# Mutating a nanobody against an EsaB/YukD family protein

The starting design is a 117-residue nanobody modelled against an EsaB/YukD family protein from an unclassified Kitasatospora. All structures and outcomes here are computed predictions, untested by experiment.

Target sequence: MAILTAVPAGHDVCSLTVVGPHGLVDLAAPVTVPVAGLLATFLRYVGGPDATDGDWVLRRLGGAVLDPDGTPMSLGLHDGDVLHALPAALL

Starting nanobody: QLQLVESGGGLVQAGGSMRLSCAASGFIDAISEGWHRQAPGKQRELVAKIQGDLTEYDDSVKGRFTISRDNTKNTVYLQMNSLKVEDTAVYYCAAGIDENGITISYWGQGTQVTVSS

Here is the predicted structure of the unmutated complex.
């Protein structure tokens, strides 16, 4: 994974890959940013033509939907974890 | 949807030159742009990065490759001179974005560069 910008000093950061139907991004997010914030960021850049259609969720492969108010810290996410973004309607 | 589209790749003889282009479609407020490459069987590696007026290059390409940005066309270029067979790889354009404390690395689809001896 290659992060093109400097990671902010003095903050615990979690490096994640978010994969959706139309692409993926690598994120380096503070461990306090909620899943809802990670989703909003993902949808802005790789959500595709249906990014505004209904609600979206994040989950680990084969896992339960992550709580939108959960954070990398509270959910126990680790560097290198891969999360999948999909419209809630597809569940 | 943001797309980064690479172009300019292809086949070139060793010692030759080639210019890659990376055009962004859609709105992007990137704080840095760069080129990475991945040779068969190897991990993707940084080739060149531009952030504001600052440039950074992998040691293997210094003096041969030049990254530049044309803000009026929202396009980043990689000028590759004195090409070597070991420069053969898929070249990926990347953009770095900082939004709400989150650092995002977004990638293009890649363009093949093949250097023949």
């Amino acid at each position: 994974m290659a992060i093109l910008t400097a990671v902010p000093a003095g903050h615990d950061v979690c490096s994640l890959t978010v994969v959706g139907p139309h692409g993926l991004v690598d994120l380096a997010a503070p461990v306090t940013v909620p899943v809802a914030g990670l989703l909003a960021t993902f949808l802005r850049y790789v959500g595709g033509p249906d990014a505004t259609d209904g609600d979206w969720v994040l989950r680990r492969l084969g896992g339960a939907v992550l709580d939108p108010d959960g954070t990398p810290m509270s959910l126990g996410l680790h560097d290198g974890d891969v999360l999948h973004a999909l419209p809630a309607a597809l569940l | 949807q943001l797309q980064l589209v690479e172009s300019g790749g292809g086949l070139v003889q060793a010692g030759g030159s080639m210019r890659l282009s990376c055009a962004a479609s859609g709105f992007i407020d990137a704080i840095s742009e760069g080129w990475h490459r991945q040779a068969p069987g190897k991990q993707r590696e940084l080739v060149a990065k531009i952030q504001g007026d600052l440039t950074e290059y992998d040691d293997s390409v210094k003096g041969r490759f030049t990254i530049s940005r044309d803000n009026t066309k929202n396009t980043v270029y990689l000028q590759m001179n004195s090409l070597k067979v070991e420069d053969t790889a898929v070249y990926y354009c990347a953009a770095g974005i900082d939004e709400n404390g989150i650092t995002i690395s977004y990638w293009g689809q890649g363009t093949q560069v093949t250097v023949s001896s």

Numbering runs sequentially along each chain, without an antibody scheme. Residues belong to the nanobody unless identified as the target's.

The nanobody's third binding loop, CDR3, lies alongside a target strand, with T103 and S105 making backbone hydrogen bonds to target A28 and D26, respectively. I102 rests against target L27, A29, V33 and T41, and I104 against target V25, L27 and T41. At the neighbouring target helix, I97 meets target Y45, and E99 forms a salt bridge with target R44. I31, H36, K49 and A94 engage the target loop containing L4 and T5.

Each design is built from, and compared with, the best so far, called the reference. Initially, that is the starting design.

## 1. K49E and I102Y

The K49E/I102Y variant is predicted to bind less strongly than the reference. K49 donates a hydrogen bond to the backbone of target L4, which a negatively charged glutamate side chain cannot do. Tyrosine also brings bulk and a hydroxyl to the largely nonpolar patch beneath I102. No reliable pose emerges, so either mutation could be responsible, and both are dropped.

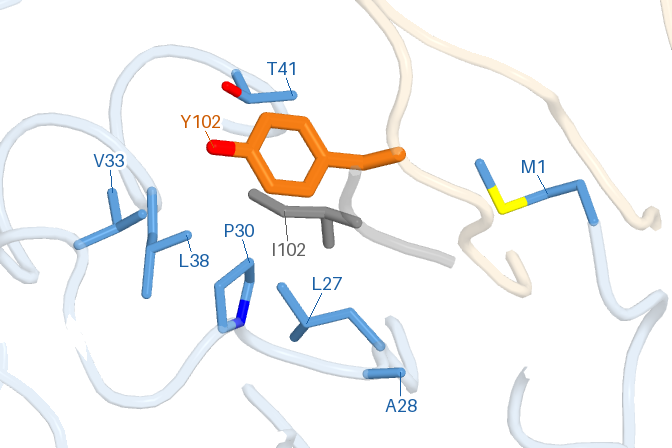
I102Y near target L27, V33, L38 and T41, with the old side chain gray, the new one orange and target residues blue. Dashes in these pictures mark polar contacts in a single prediction; a bond that most other predictions lack is treated as absent in the text.

## 2. I104H

The I104H variant is expected to bind the target far less tightly than the reference. Isoleucine fits against target V25, L27 and T41, whereas the histidine design cannot be placed with confidence. A polar ring is plausibly a poor partner for this greasy surface. I104 stays.

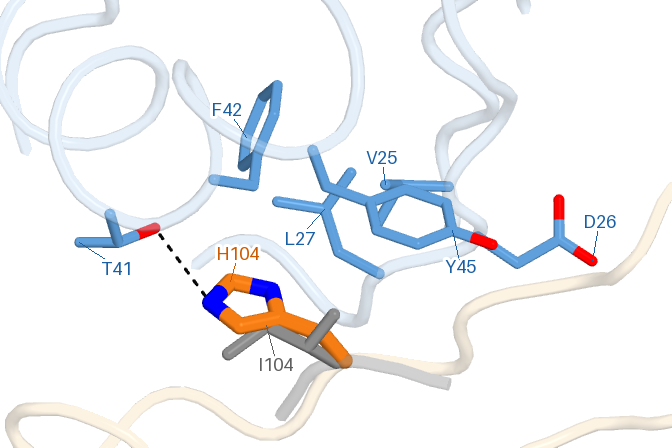
I104H beside target V25, L27, T41 and Y45.

## 3. S32L and G34Y

The predicted outcome of S32L with G34Y is a less stable complex. Both original residues only graze target L4, with S32 also brushing target T5. Larger side chains could fill space or cause crowding, but the new pose is too uncertain to explain the loss. Neither is kept.

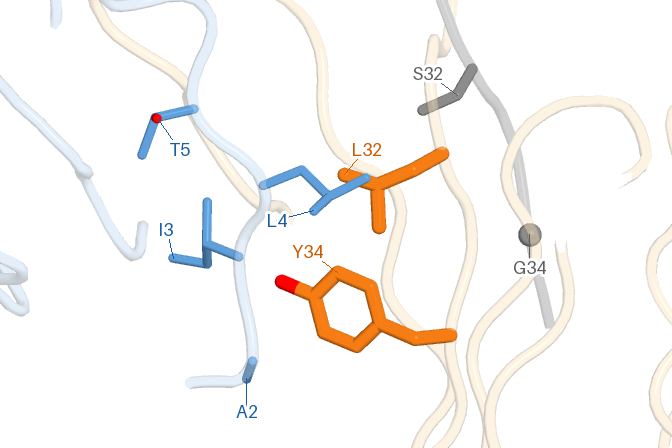
S32L and G34Y with target A2, I3, L4 and T5.

## 4. I102Y

As modelled, the I102Y variant binds the target much worse. Tyrosine therefore carries a penalty even without K49E. Its contacts are uncertain, but this reference may struggle to accommodate a long, rigid ring where isoleucine meets target L27, A29, V33 and T41. The mutation is discarded.

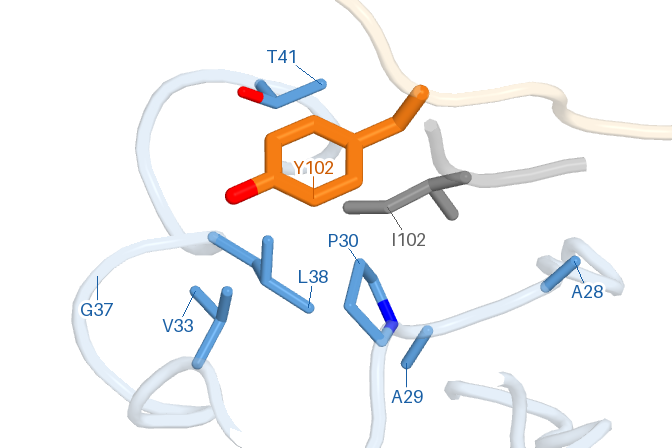
I102Y among target A29, P30, V33 and T41.

## 5. I102F

I102F is predicted to weaken binding greatly, and is not retained. Isoleucine's packing around target L27 and V33 again gives way to an uncertain pose. Since phenylalanine lacks tyrosine's hydroxyl, size or shape is a likelier difficulty than polarity in this reference.

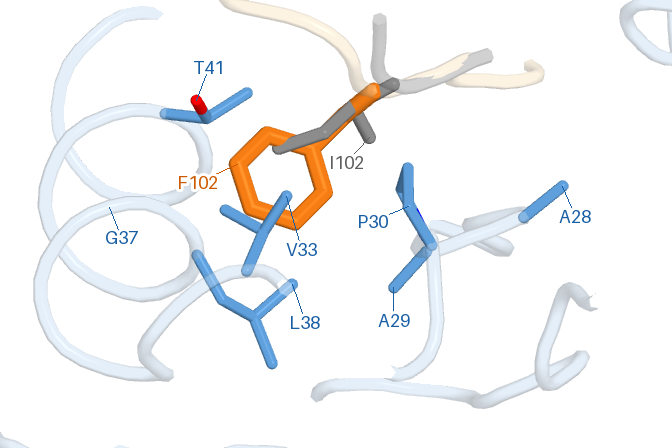
I102F among target A29, V33, L38 and T41.

## 6. S32T and I104F

The S32T/I104F variant is predicted to bind less strongly. Threonine adds a methyl group where S32 skims target L4 and T5, while phenylalanine replaces the branched chain lying on target V25, L27 and T41. The ring may fit less well, but without a dependable pose or separate mutations, the cause stays open. Both are set aside.

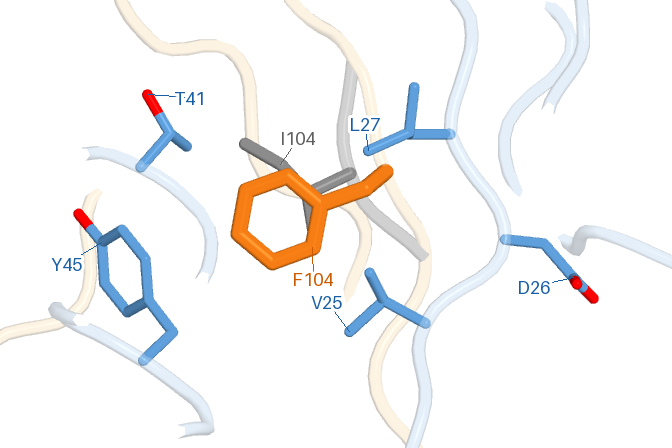
I104F beside target V25, L27, T41 and Y45.

## 7. I102W

The I102W variant is expected to bind less tightly than the reference. Tryptophan is much larger than the isoleucine nestled against target L27, A29, V33 and T41, and no convincing arrangement results. Its penalty is milder than that of phenylalanine or tyrosine alone, so volume cannot be the whole explanation. I102 remains.

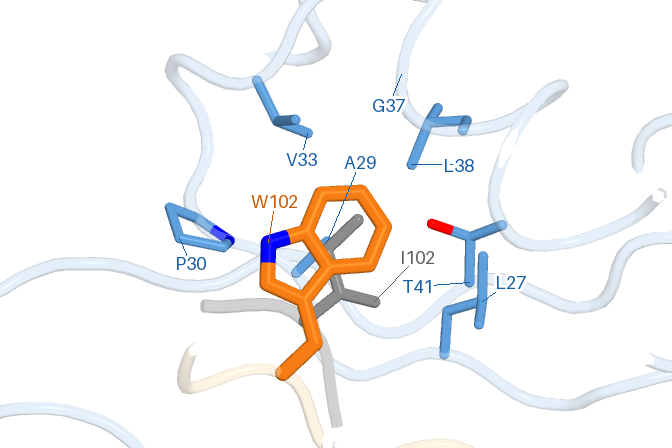
I102W near target L27, A29, V33 and T41.

## 8. I97F and T103Y

The predicted outcome of I97F with T103Y is a far more stable complex. F97 lies against target Y45, as isoleucine does, but offers an aromatic partner. Y103 preserves the backbone bond to target A28 and adds packing against target T5, V7 and P8. Neighbouring side chains on a strand point opposite ways, so Y103 can reach a surface that I102 and I104 do not.

Elsewhere, S32 gains packing with target L4 and a hydrogen bond to target T5, while Q1 loses packing with target G48, and Y106 with target V25. The broad tyrosine ring is an attractive explanation, although neither mutation is tried alone. Both enter the new reference.

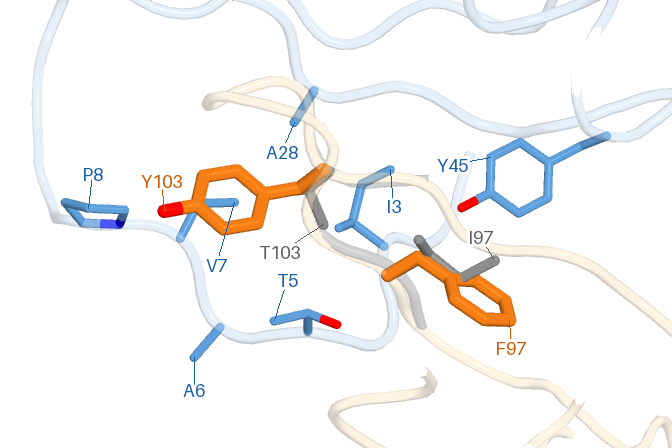
T103Y and I97F with target T5, V7, P8, A28 and Y45.

## 9. G34K and F97D

As modelled, the G34K/F97D variant binds much worse and adopts a different pose. G34 lightly touches target L4, while K34 finds no lasting partner. Position 97 exchanges packing against target Y45 for contact and a hydrogen bond with target T41. Losing the nonpolar ring may outweigh that bond, though lysine could contribute too. Neither mutation carries forward.

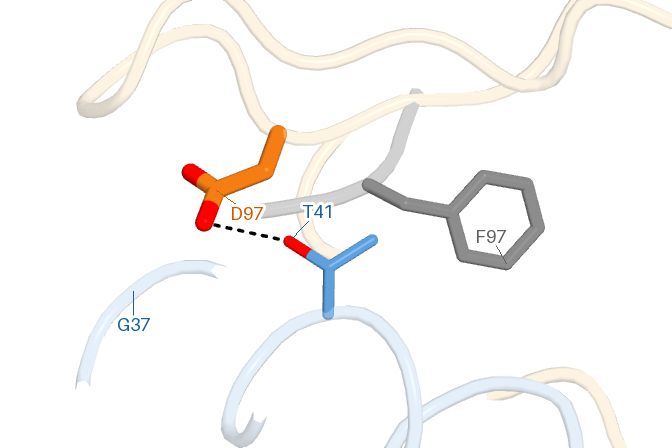
F97D near target G37 and T41, with the old binder laid onto the new pose.

## 10. K49V and S105H

K49V with S105H is expected to weaken binding. In the reference, K49 and S105 both hydrogen-bond to the backbone of target L4, and both bonds disappear. V49 touches target I3 instead, while H105 leans on target D26 and keeps its backbone pairing. I31, S32 and Y103 also lose contacts with target T5, suggesting a looser hold on that loop. The reference stands.

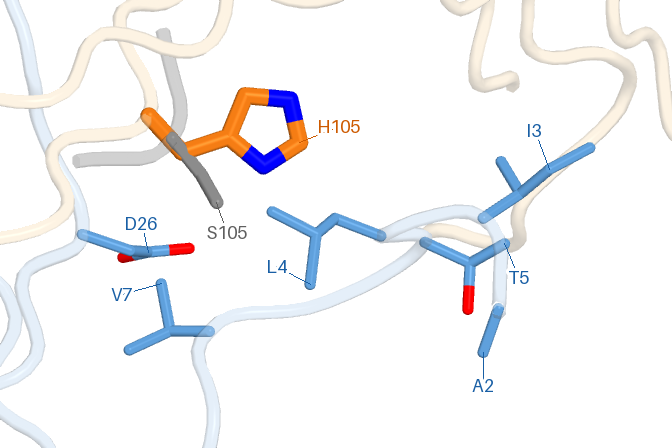
S105H beside target I3, L4, T5 and D26.

## 11. D53G

The D53G variant is predicted to bind about as strongly as the reference. Neither aspartate nor glycine at this CDR2 position has a persistent target contact, which may be why removing the charge matters little. Q51 gains packing against target T5 without evident benefit, and D53 stays.

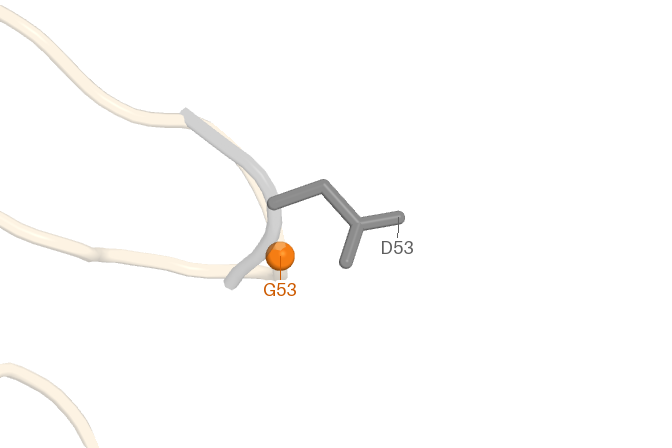
D53G, with no target residue close enough to be drawn.

## 12. S32R

The S32R variant is expected to bind about as well as the reference. Arginine lies against target L4 and T5 but gives up serine's hydrogen bond to the latter. L2, F27 and H36 gain contacts with target Y45, R44 and L4, respectively, while I31 and K49 lose theirs with the target loop. These exchanges seem to cancel, and S32 is retained.

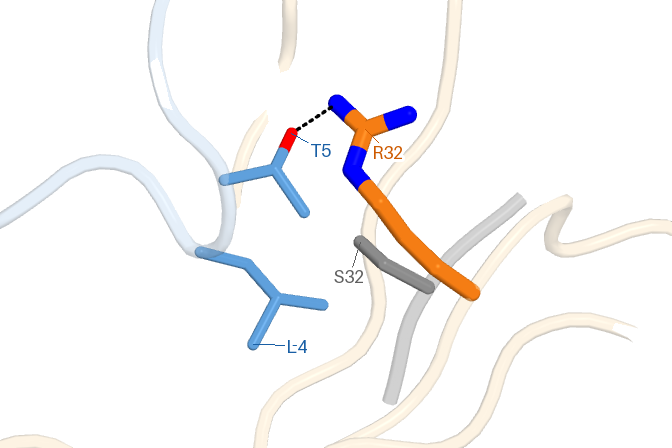
S32R next to target L4 and T5.

## 13. Y103I and I104H

The computed outcome of Y103I with I104H is a greatly destabilized complex, with no trustworthy pose. The pair removes both the ring covering target T5, V7 and P8 and the isoleucine against target V25, L27, T41 and Y45. Design 2 suggests that histidine could suffice for the loss, so the effect of Y103I is unknown. Both are dropped.

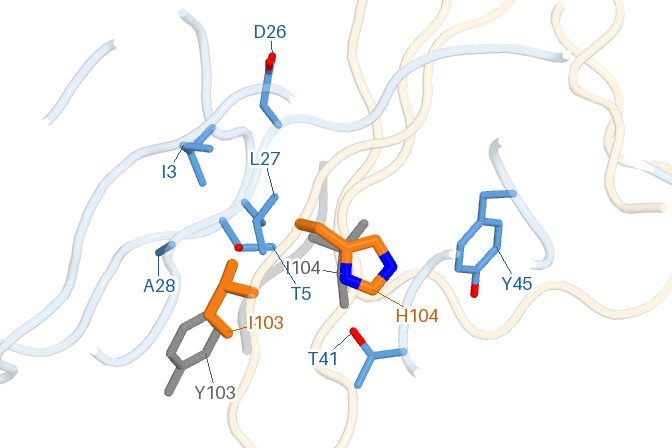
Y103I and I104H with target T5, L27, A28, T41 and Y45.

## 14. I102F

As modelled, the I102F variant binds about as well as the reference. Phenylalanine keeps contact with target A29 and V33, leaves target L27 and T41, and reaches target P30, V35, L38 and F42. Nearby, I104 trades target T41 for target F42.

The same mutation is very costly in design 5. The reference now carries F97 and Y103, which may anchor CDR3 well enough to permit repacking. With no clear gain, I102 stays.

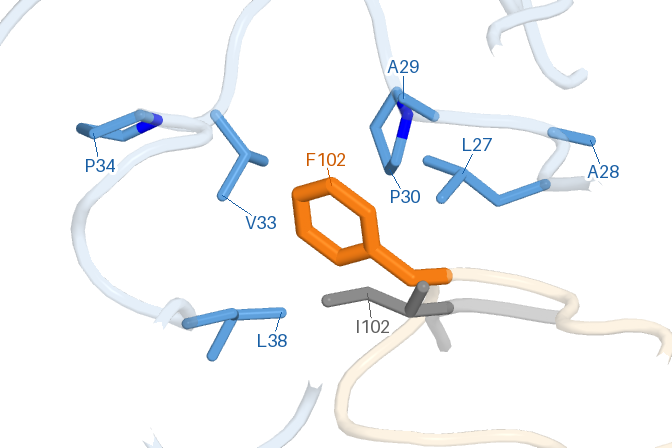
I102F among target L27, A29, P30, V33 and L38.

## 15. D98I

D98I is predicted to strengthen binding. Aspartate has no stable partner on the target, whereas isoleucine settles against target T5, and Y103 additionally reaches target A6. Threonine offers a methyl group as well as a hydroxyl, so a nonpolar neighbour may cover it without the cost of stripping water from a charge. D98I joins the reference.

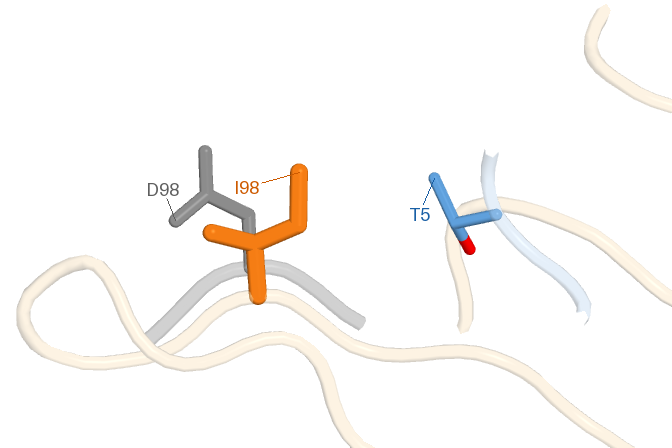
D98I beside target T5.

## 16. G34E

The G34E variant is predicted to bind more strongly. Glycine only brushes target L4, and glutamate makes no sustained target contact, so local interactions do not explain the gain. Elsewhere, Q1 gains a hydrogen bond to the backbone of target H22 and packing with target V46, while L2 pairs backbones with target Y45. S32 loses its hold on target L4 and T5, and K49 its bond to target L4. The effect may be indirect, through how the nanobody sits. G34E is carried forward.

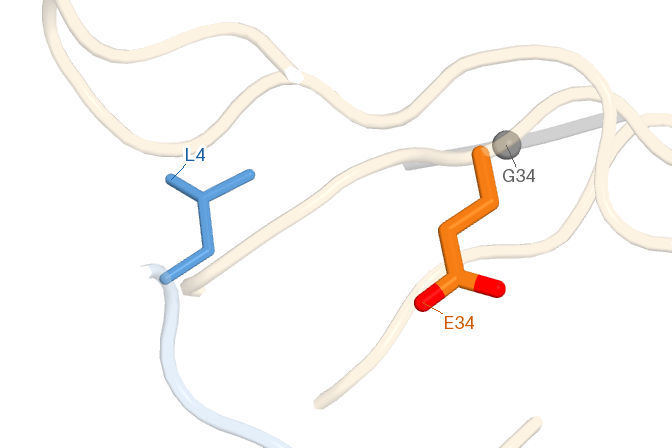
G34E near target L4.

## 17. F27I and I102P

The F27I/I102P variant is expected to bind far less tightly than the reference. F27 normally rests on target R44 and Y45, and I102 on the patch around target L27 and V33. Proline restricts the backbone and could distort the adjacent strand pairing, while F27I removes an aromatic surface. The new pose is unresolved and the effects cannot be separated. Neither is kept.

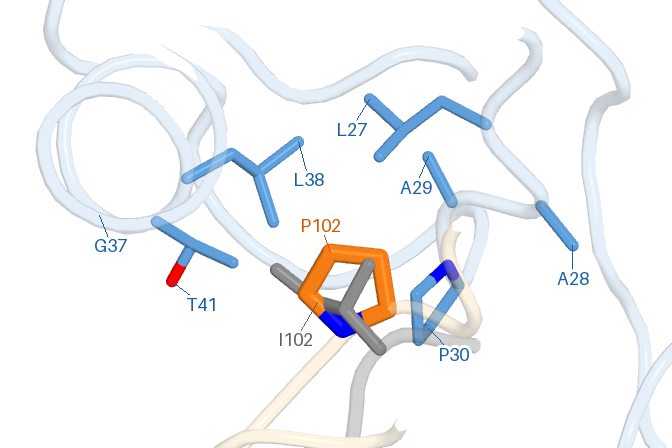
I102P near target L27, A28, A29 and T41.

## 18. F97W and Y106W

The predicted outcome of F97W with Y106W is a less stable complex. W97 still meets target Y45, while position 106 moves from target V46 to target G23, L24, V25 and Y45. Other CDR3 residues gain contacts, but Q1 loses its packing with target V46 and its bonds to the backbones of target H22 and G48. The larger rings may displace the nanobody's N-terminus, and both are rejected.

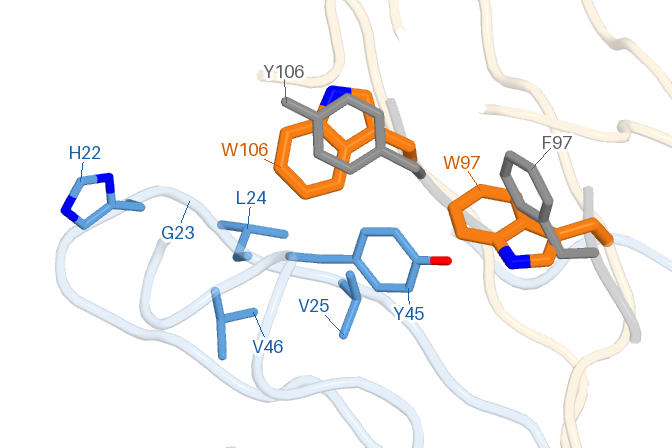
Y106W and F97W with target G23, L24, V25, Y45 and V46.

## The final design and what this target wants

The best overall is design 16, which carries G34E, I97F, D98I and T103Y. Its interface is confidently modelled, and it is predicted to bind far better than the starting design.

Final nanobody: QLQLVESGGGLVQAGGSMRLSCAASGFIDAISEEWHRQAPGKQRELVAKIQGDLTEYDDSVKGRFTISRDNTKNTVYLQMNSLKVEDTAVYYCAAGFIENGIYISYWGQGTQVTVSS

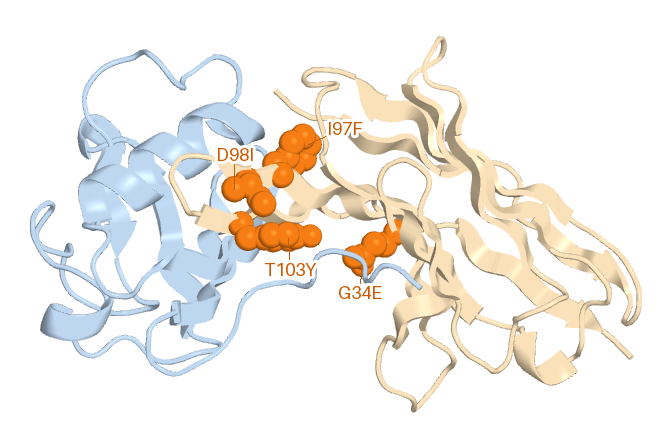
The whole final complex, with the target pale blue, the binder pale orange and the side chains of G34E, I97F, D98I and T103Y as orange spheres.

The predictions favor a CDR3 that pairs its backbone with target A28 and D26 through positions 103 and 105, with branched, nonpolar side chains at 102 and 104 covering the patch around target L27. They favor the aromatic combination of F97 against target Y45 and Y103 against target V7 and P8. E99 retains its salt bridge to target R44, although no mutation tests its importance.

Around this core, isoleucine at 98 and glutamate at 34 each improve predicted binding, though neither holds a steady target contact in the final model. There, K49, Q51, L54 and E56 surround target L4, while Q1, L2 and F27 engage the target helix.

The predictions argue against histidine at 104 and against aromatic rings at 102, which are neutral at best and depend on the surrounding sequence. Proline at 102, aspartate at 97, replacements of K49, and tryptophans at 97 and 106 also warrant caution, though each is seen only in a double mutation. Extra contacts alone do not ensure better predicted binding, so weigh each against what the rest of the interface gives up.